Student: Which surface of the target, a DUF3313 family protein from Hyphomonadaceae, does this nanobody cover?

Tutor: A patch of helices, strands and loops that mixes acidic and hydrophobic side chains. The structures are models, so every binding effect here is a prediction.

Student: The target is: MKRFAPLAALALMTAPAAIAGDIHVGLSPEFTEELEDEYGMREADYLVEEVQEDLTRELAKAGLDIARIDVTIVDAMPNKPTFKQLGDTPGLDYGGSKSIGGMKLSATAYDAAGNTLGELTYDWYETDIRNAGISTWQDAKRASDKFARKFVKQLSAGSPSGS

The starting nanobody, numbered sequentially rather than by an antibody scheme, is: QVQLVESGGGLVQAGGSLRLSCGASGTISRFYTMGWYRQASGKQRELVASIYSDGTTRYADSVKGRFTISRDNAKNTVYLQMNSLKPEDTAVYYCKAISIDGHTKTKYWGQGTQVTVSS

Backbone model:
Amino acid sequence: MKRFAPLAALALMTAPAAIAGDIHVGLSPEFTEELEDEYGMREADYLVEEVQEDLTRELAKAGLDIARIDVTIVDAMPNKPTFKQLGDTPGLDYGGSKSIGGMKLSATAYDAAGNTLGELTYDWYETDIRNAGISTWQDAKRASDKFARKFVKQLSAGSPSGS
Amino acid sequence: QVQLVESGGGLVQAGGSLRLSCGASGTISRFYTMGWYRQASGKQRELVASIYSDGTTRYADSVKGRFTISRDNAKNTVYLQMNSLKPEDTAVYYCKAISIDGHTKTKYWGQGTQVTVSS
């Protein structure tokens, strides 16, 4: 959600307790090319939204008020075929196709003055095909959840008492 | 450490064929994704073809119907059969492989092999 502009109409402004600030999630240029070439660009919004939701949840649970978090999805792999892959290969069997997925993320958190509060590069891919997810991005979603928990825990540990 | 070694490049007349091979050395579990990229002089590296552990393949539009990727999982080897070659296919061809160890994805690149297609 965008911050209200200072010239916007007046409203009684109270800072929400323990609410995350701006969370901006983007894609690396290299992963954008993979989406265009292999997985399909329609997958981008889904992945971005999952990362935003995971961070929002964990920040709220920790009671952290972080002014801005910038996240880059550096890489991701689906564990089942995407819509583009199915469309590009007539007869490809979604149910019978299985691989290993995951995600790599890079994130930086800032305070209201723009100082860096913390950074994390997180890389998690499933290693056992028997544990691979049953939906297209389930392993990547698992990686996002693990990233969000780890990053927020790191930010909490670096914060003095009274966030 | 894992090393990828390409072979099979060379000079060929337009309309001809070449078969590239890329083998892995060193101690490693199975690769999950293997593929071929190419870089023509003055251009960015581009995907040519990739093959997943389940045998699913993907091709750049410019090579569909002319190139075929295949793999031998027991040997950790990937192949690229290139038919109906055009001068536009002239490039250094690089092998790429992906492994996952300890939940970390690692990309490996070969040193490249030159393919030159004369008219």

Each round alters the template, the best design so far. In the binder's CDR3, I100 rests against target I100 and Y125, while K105 salt-bridges target D75 and lies against M77 and Y125. Is I100Q+K105Y neutral for binding?

Tutor: No, it's predicted to be detrimental, and the binder's position becomes uncertain. Losing a hydrophobic contact, a charge pair or both may be responsible.

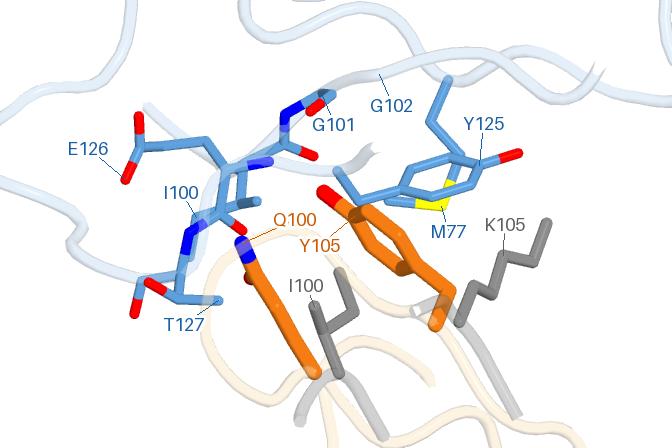
I100Q+K105Y on the earlier pose near target M77, I100 and Y125, with old side chains gray, new ones orange and target residues blue. Dashes in these pictures mark polar contacts in a single prediction; the text follows the consensus of the predictions, so the two can differ.

Student: In CDR2, T56 grazes target L92, and R58 target E38. After T56I+R58K, how well does it bind?

Tutor: Probably about as well as before, though the pose is doubtful. Neither old contact seems to contribute much. The template stays.

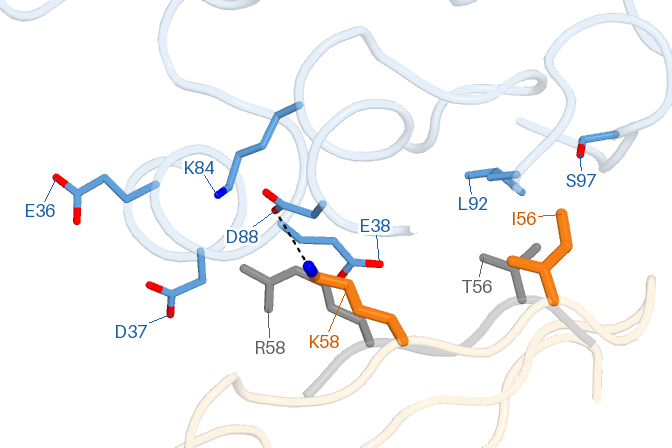
T56I+R58K near target E38 and L92.

Student: Binder K96 and G102, in CDR3, skim target E34 and T127. True or false: T56S+K96R+I100S+G102S would boost affinity.

Tutor: False; predicted affinity goes down, with no reliable pose. Serine may be too small and polar to replace I100, but four substitutions share the blame.

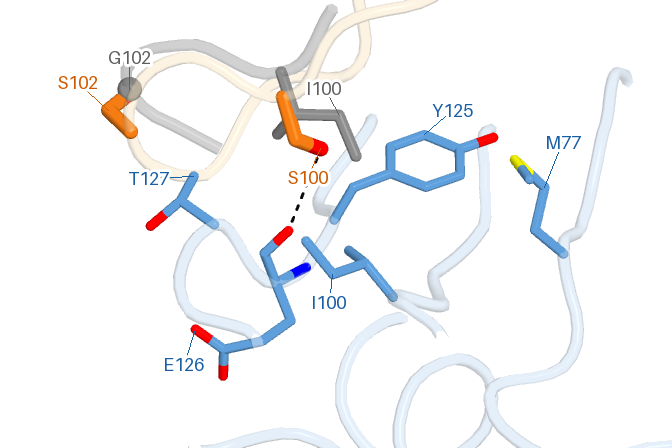
I100S+G102S near target I100, Y125 and T127.

Student: Y32, in CDR1, leans on target I100, and S50 brushes target E38. CDR3's H103 hydrogen-bonds to target W124 and the Y125 backbone. Is Y32F+S50N+H103S+K105R neutral?

Tutor: No, it's expected to hurt. The placement is unclear, so I can only suspect the disturbance of H103 and K105, both well connected.

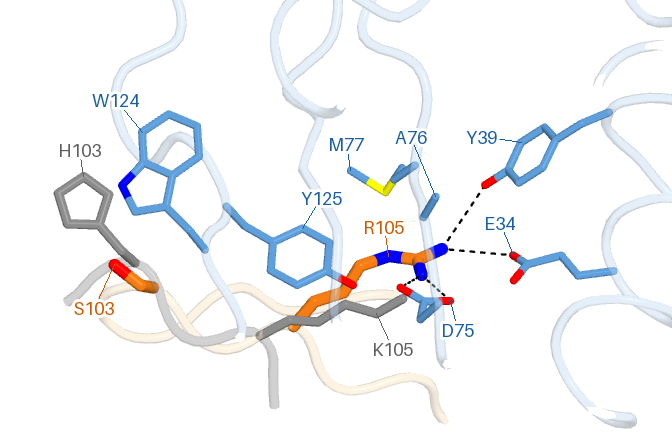
H103S+K105R near target D75, W124 and Y125.

Student: CDR2's Y52 hydrogen-bonds to target E38. After Y32R+Y52I+R58S+H103E, how does it bind?

Tutor: Probably less well, and no dependable pose emerges. Glutamate may sit poorly near target D123 and E126, though it isn't tested alone.

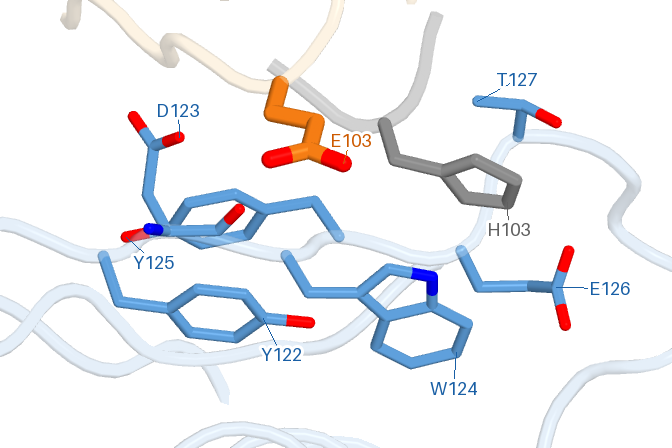
H103E near target D123, W124 and E126.

Student: True or false: R58K+G102Y, at two positions with only glancing contacts, would boost affinity.

Tutor: False; modelled affinity falls, and the pose is unresolved. R58K also appears in a neutral round, which casts suspicion on tyrosine replacing a flexible glycine.

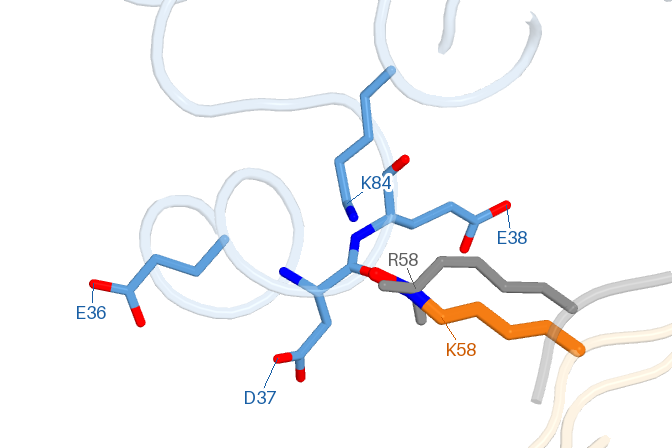
R58K near target D37 and E38.

Student: CDR3's T104 just reaches target D123. Is T56S+K96L+G102L+T104V neutral?

Tutor: Yes, predicted neutral. V104 settles against target D123, while the other three make no lasting contact. So position 102 can apparently do without glycine. We keep the starting template.

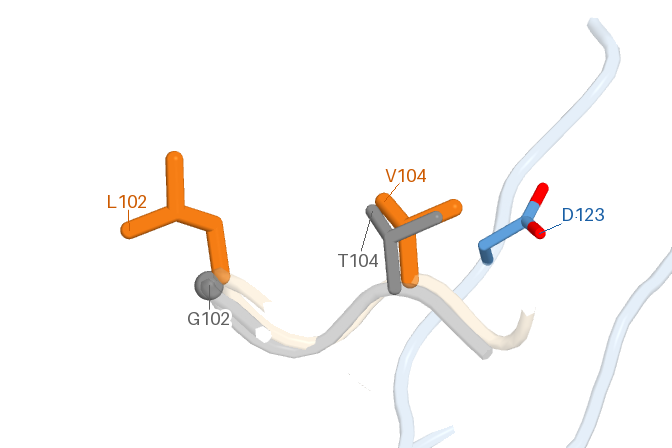
G102L+T104V with target D123.

Student: Back to S50, by target E38, and the binder's I100, on target I100 and Y125. After S50F+I100M, how does it bind?

Tutor: Probably less well, with no trustworthy placement. Phenylalanine may crowd the acid, or methionine may fit less snugly than branched isoleucine.

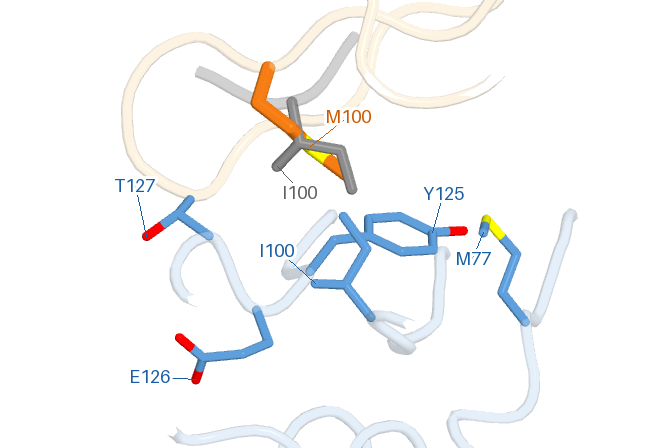
I100M near target I100 and Y125.

Student: Y32 still leans on target I100, and R58 hardly meets target E38. True or false: Y32N+R58Y would boost affinity.

Tutor: True, predicted affinity rises sharply. N32 keeps the contact, and Y58 lies against target Q85 and L92. Elsewhere, binder Y37 and K96 engage target E38, and binder D54 bonds to the target K98 backbone. The ring may help seat CDR2, though neither substitution is isolated. This becomes the template.

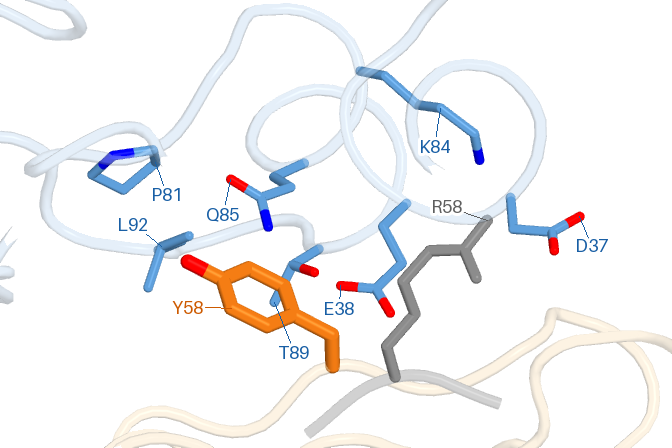
R58Y near target Q85 and L92.

Student: Besides those D54 and H103 bonds, K96 now salt-bridges target E34 and E38, and CDR3's K107 pairs with target E34. Is D54L+K96Q+H103P+K107I neutral?

Tutor: No, it's predicted to be severely detrimental, leaving no credible pose. Two positive charges vanish beside an acidic helix, and proline lacks the backbone NH for pairing with a strand. Either could matter.

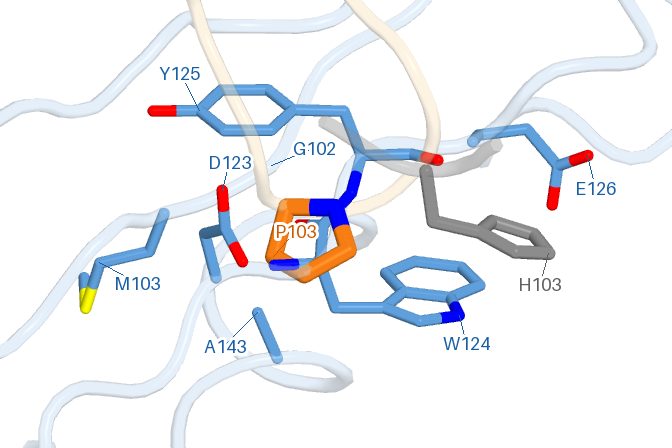
H103P on the earlier pose near target W124 and Y125.

Student: CDR3's D101 has no stable partner, unlike Y58 and H103, while T56 skims target L92 and S97. After T56S+Y58R+D101E+H103G, how does it bind?

Tutor: Probably far less well. R58 salt-bridges target E38 and D88 but approaches the like-charged K84. G103 keeps a backbone bond to target Y125 and loses W124 and T127, while S56 and E101 offer little. The new charge pairs apparently can't repay the lost ring contacts.

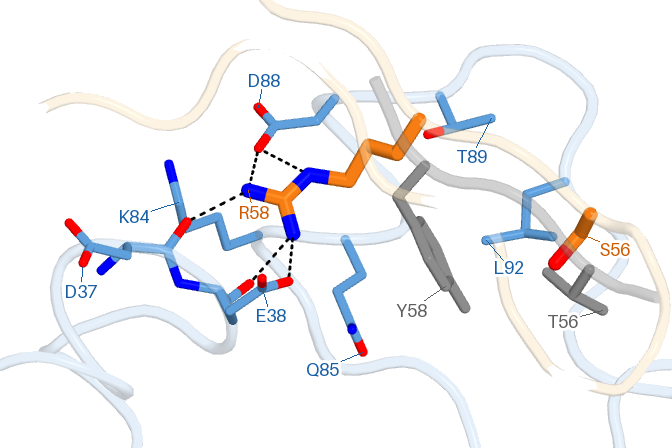
T56S+Y58R near target E38, K84 and D88.

Student: Here Y52 hydrogen-bonds to target Q85 and touches S99, and T104 hydrogen-bonds to target D123. True or false: Y52F+T104V would boost affinity.

Tutor: False; computed affinity drops steeply. Both residues keep their packing but lose their hydroxyl bonds, and K105's bridge to target E34 goes too. Those hydroxyls plausibly matter in this template, although T104V was tolerated in an earlier combination.

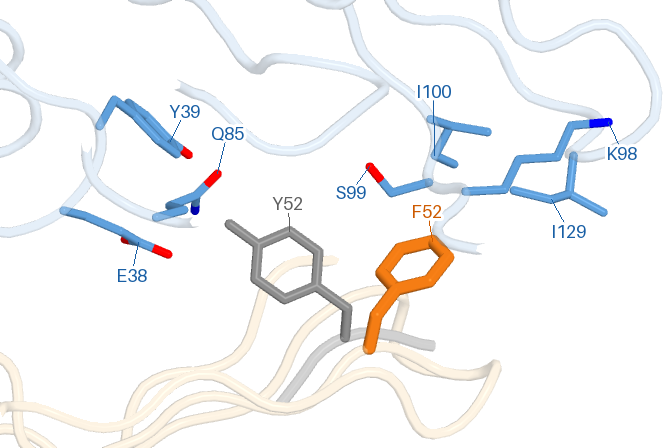
Y52F near target Q85 and S99.

Student: CDR1's T33 only brushes target M77, as T56 does target L92 and S97. Is T33K+T56I neutral?

Tutor: No, it's predicted to be beneficial. K33 salt-bridges target E38, hydrogen-bonds to Y39 and lies along M77, while I56 meets target S97. Binder S50 and Y52 now bond to target E38 as Y37 and K96 let go. Lysine's reach and charge probably suit this acidic spot, though I56 may contribute. Both carry forward.

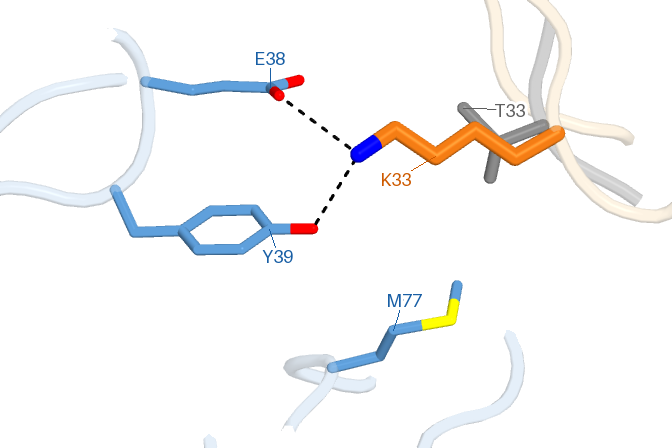
T33K near target E38, Y39 and M77.

Student: Y52 now bonds to target E38 and Q85, and Y58 contacts target E38, Q85 and D88. S53 has no regular partner, and CDR3's I98 grazes target M77. After Y52F+S53I+Y58N+I98V, how does it bind?

Tutor: Probably better, so this is the new template. F52 nestles against target Y39 and M77, and N58 against E38; I53 and V98 make only faint contact. I56 shifts onto target P81 and Q85. K33 gains target E34 but leaves Y39 and M77. Phenylalanine finds hydrophobic partners this time, which may explain why losing the hydroxyl is now acceptable.

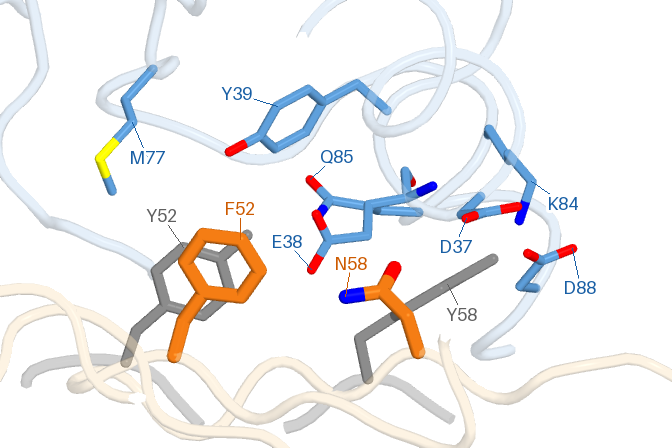
Y52F+Y58N near target E38, Y39 and M77.

Student: K33 bridges target E34 and E38, S50 bonds to target E38, and N32 and T104 rest on target I100 and D123. True or false: N32L+K33I+S50G+T104P would boost affinity.

Tutor: False; expected affinity plunges, and the pose is undetermined. Stripping partners from the two glutamates is a plausible cause, as is proline constraining CDR3.

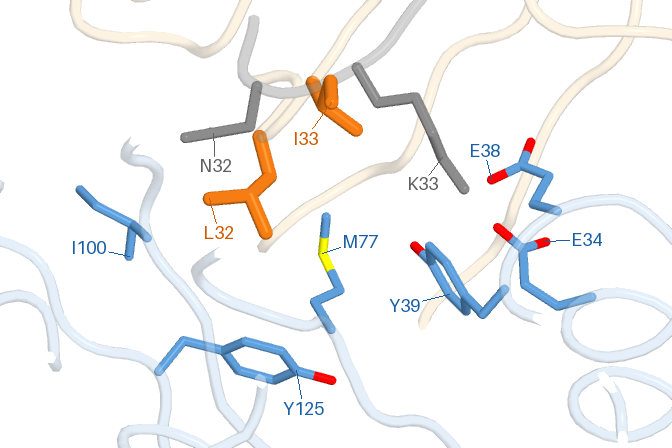
N32L+K33I near target E34, E38 and I100.

Student: I56 covers target P81, Q85 and L92, while K33, F52 and the binder's I100 hold their contacts. Is K33R+F52A+I56R+I100V neutral?

Tutor: No, the predicted loss is large. R33 bridges only target E38, A52 loses its contacts, and S50 releases target E38. V100 keeps its partners, and R56 adds hydrogen bonds to target K80, Q85 and S99. These seemingly can't offset the missing ring and salt bridge.

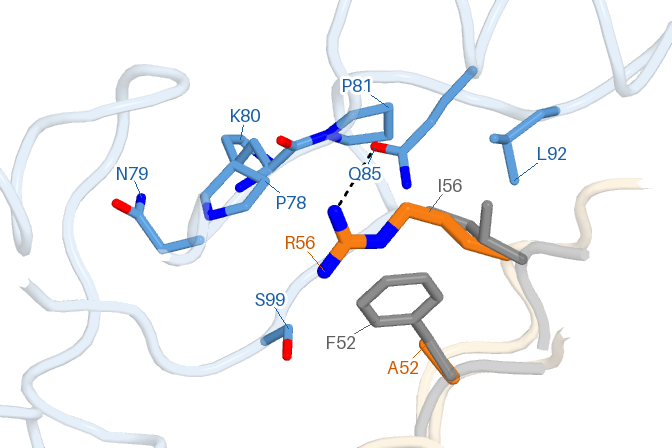
F52A+I56R near target P81, Q85 and L92.

Student: Which design comes out best?

Tutor: The one carrying Y32N+T33K+Y52F+S53I+T56I+R58N+I98V. It is predicted to bind far better than the start, with a confidently modelled interface.

Its sequence is: QVQLVESGGGLVQAGGSLRLSCGASGTISRFNKMGWYRQASGKQRELVASIFIDGITNYADSVKGRFTISRDNAKNTVYLQMNSLKPEDTAVYYCKAVSIDGHTKTKYWGQGTQVTVSS

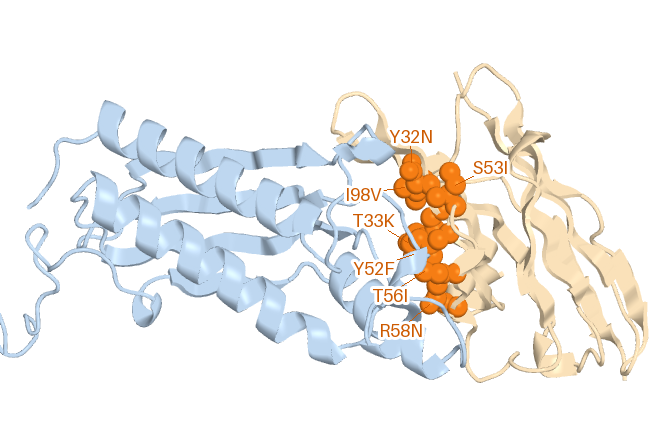
The whole final complex, with the target pale blue, the binder pale orange and side chains that differ from the start as orange spheres.

Student: What does this target want from a binder?

Tutor: The predictions favor lysines at binder positions 33, 96, 105 and 107, facing target E30, E34, E38 and D75, with S50 bonding to target E38. They favor an aromatic ring at 52 against target Y39 and M77, and branched hydrophobic side chains at 56, over target P81 and L92, and at 100, over target I100 and Y125. H103 pairs with the target strand at W124 and Y125, and every variant replacing it fares worse.

They disfavor combinations that put proline in CDR3, strip several partners from the acidic helix, or remove hydroxyl bonds without new packing. Extra salt bridges alone don't ensure a gain. Since substitutions always come in groups, each preference remains an inference.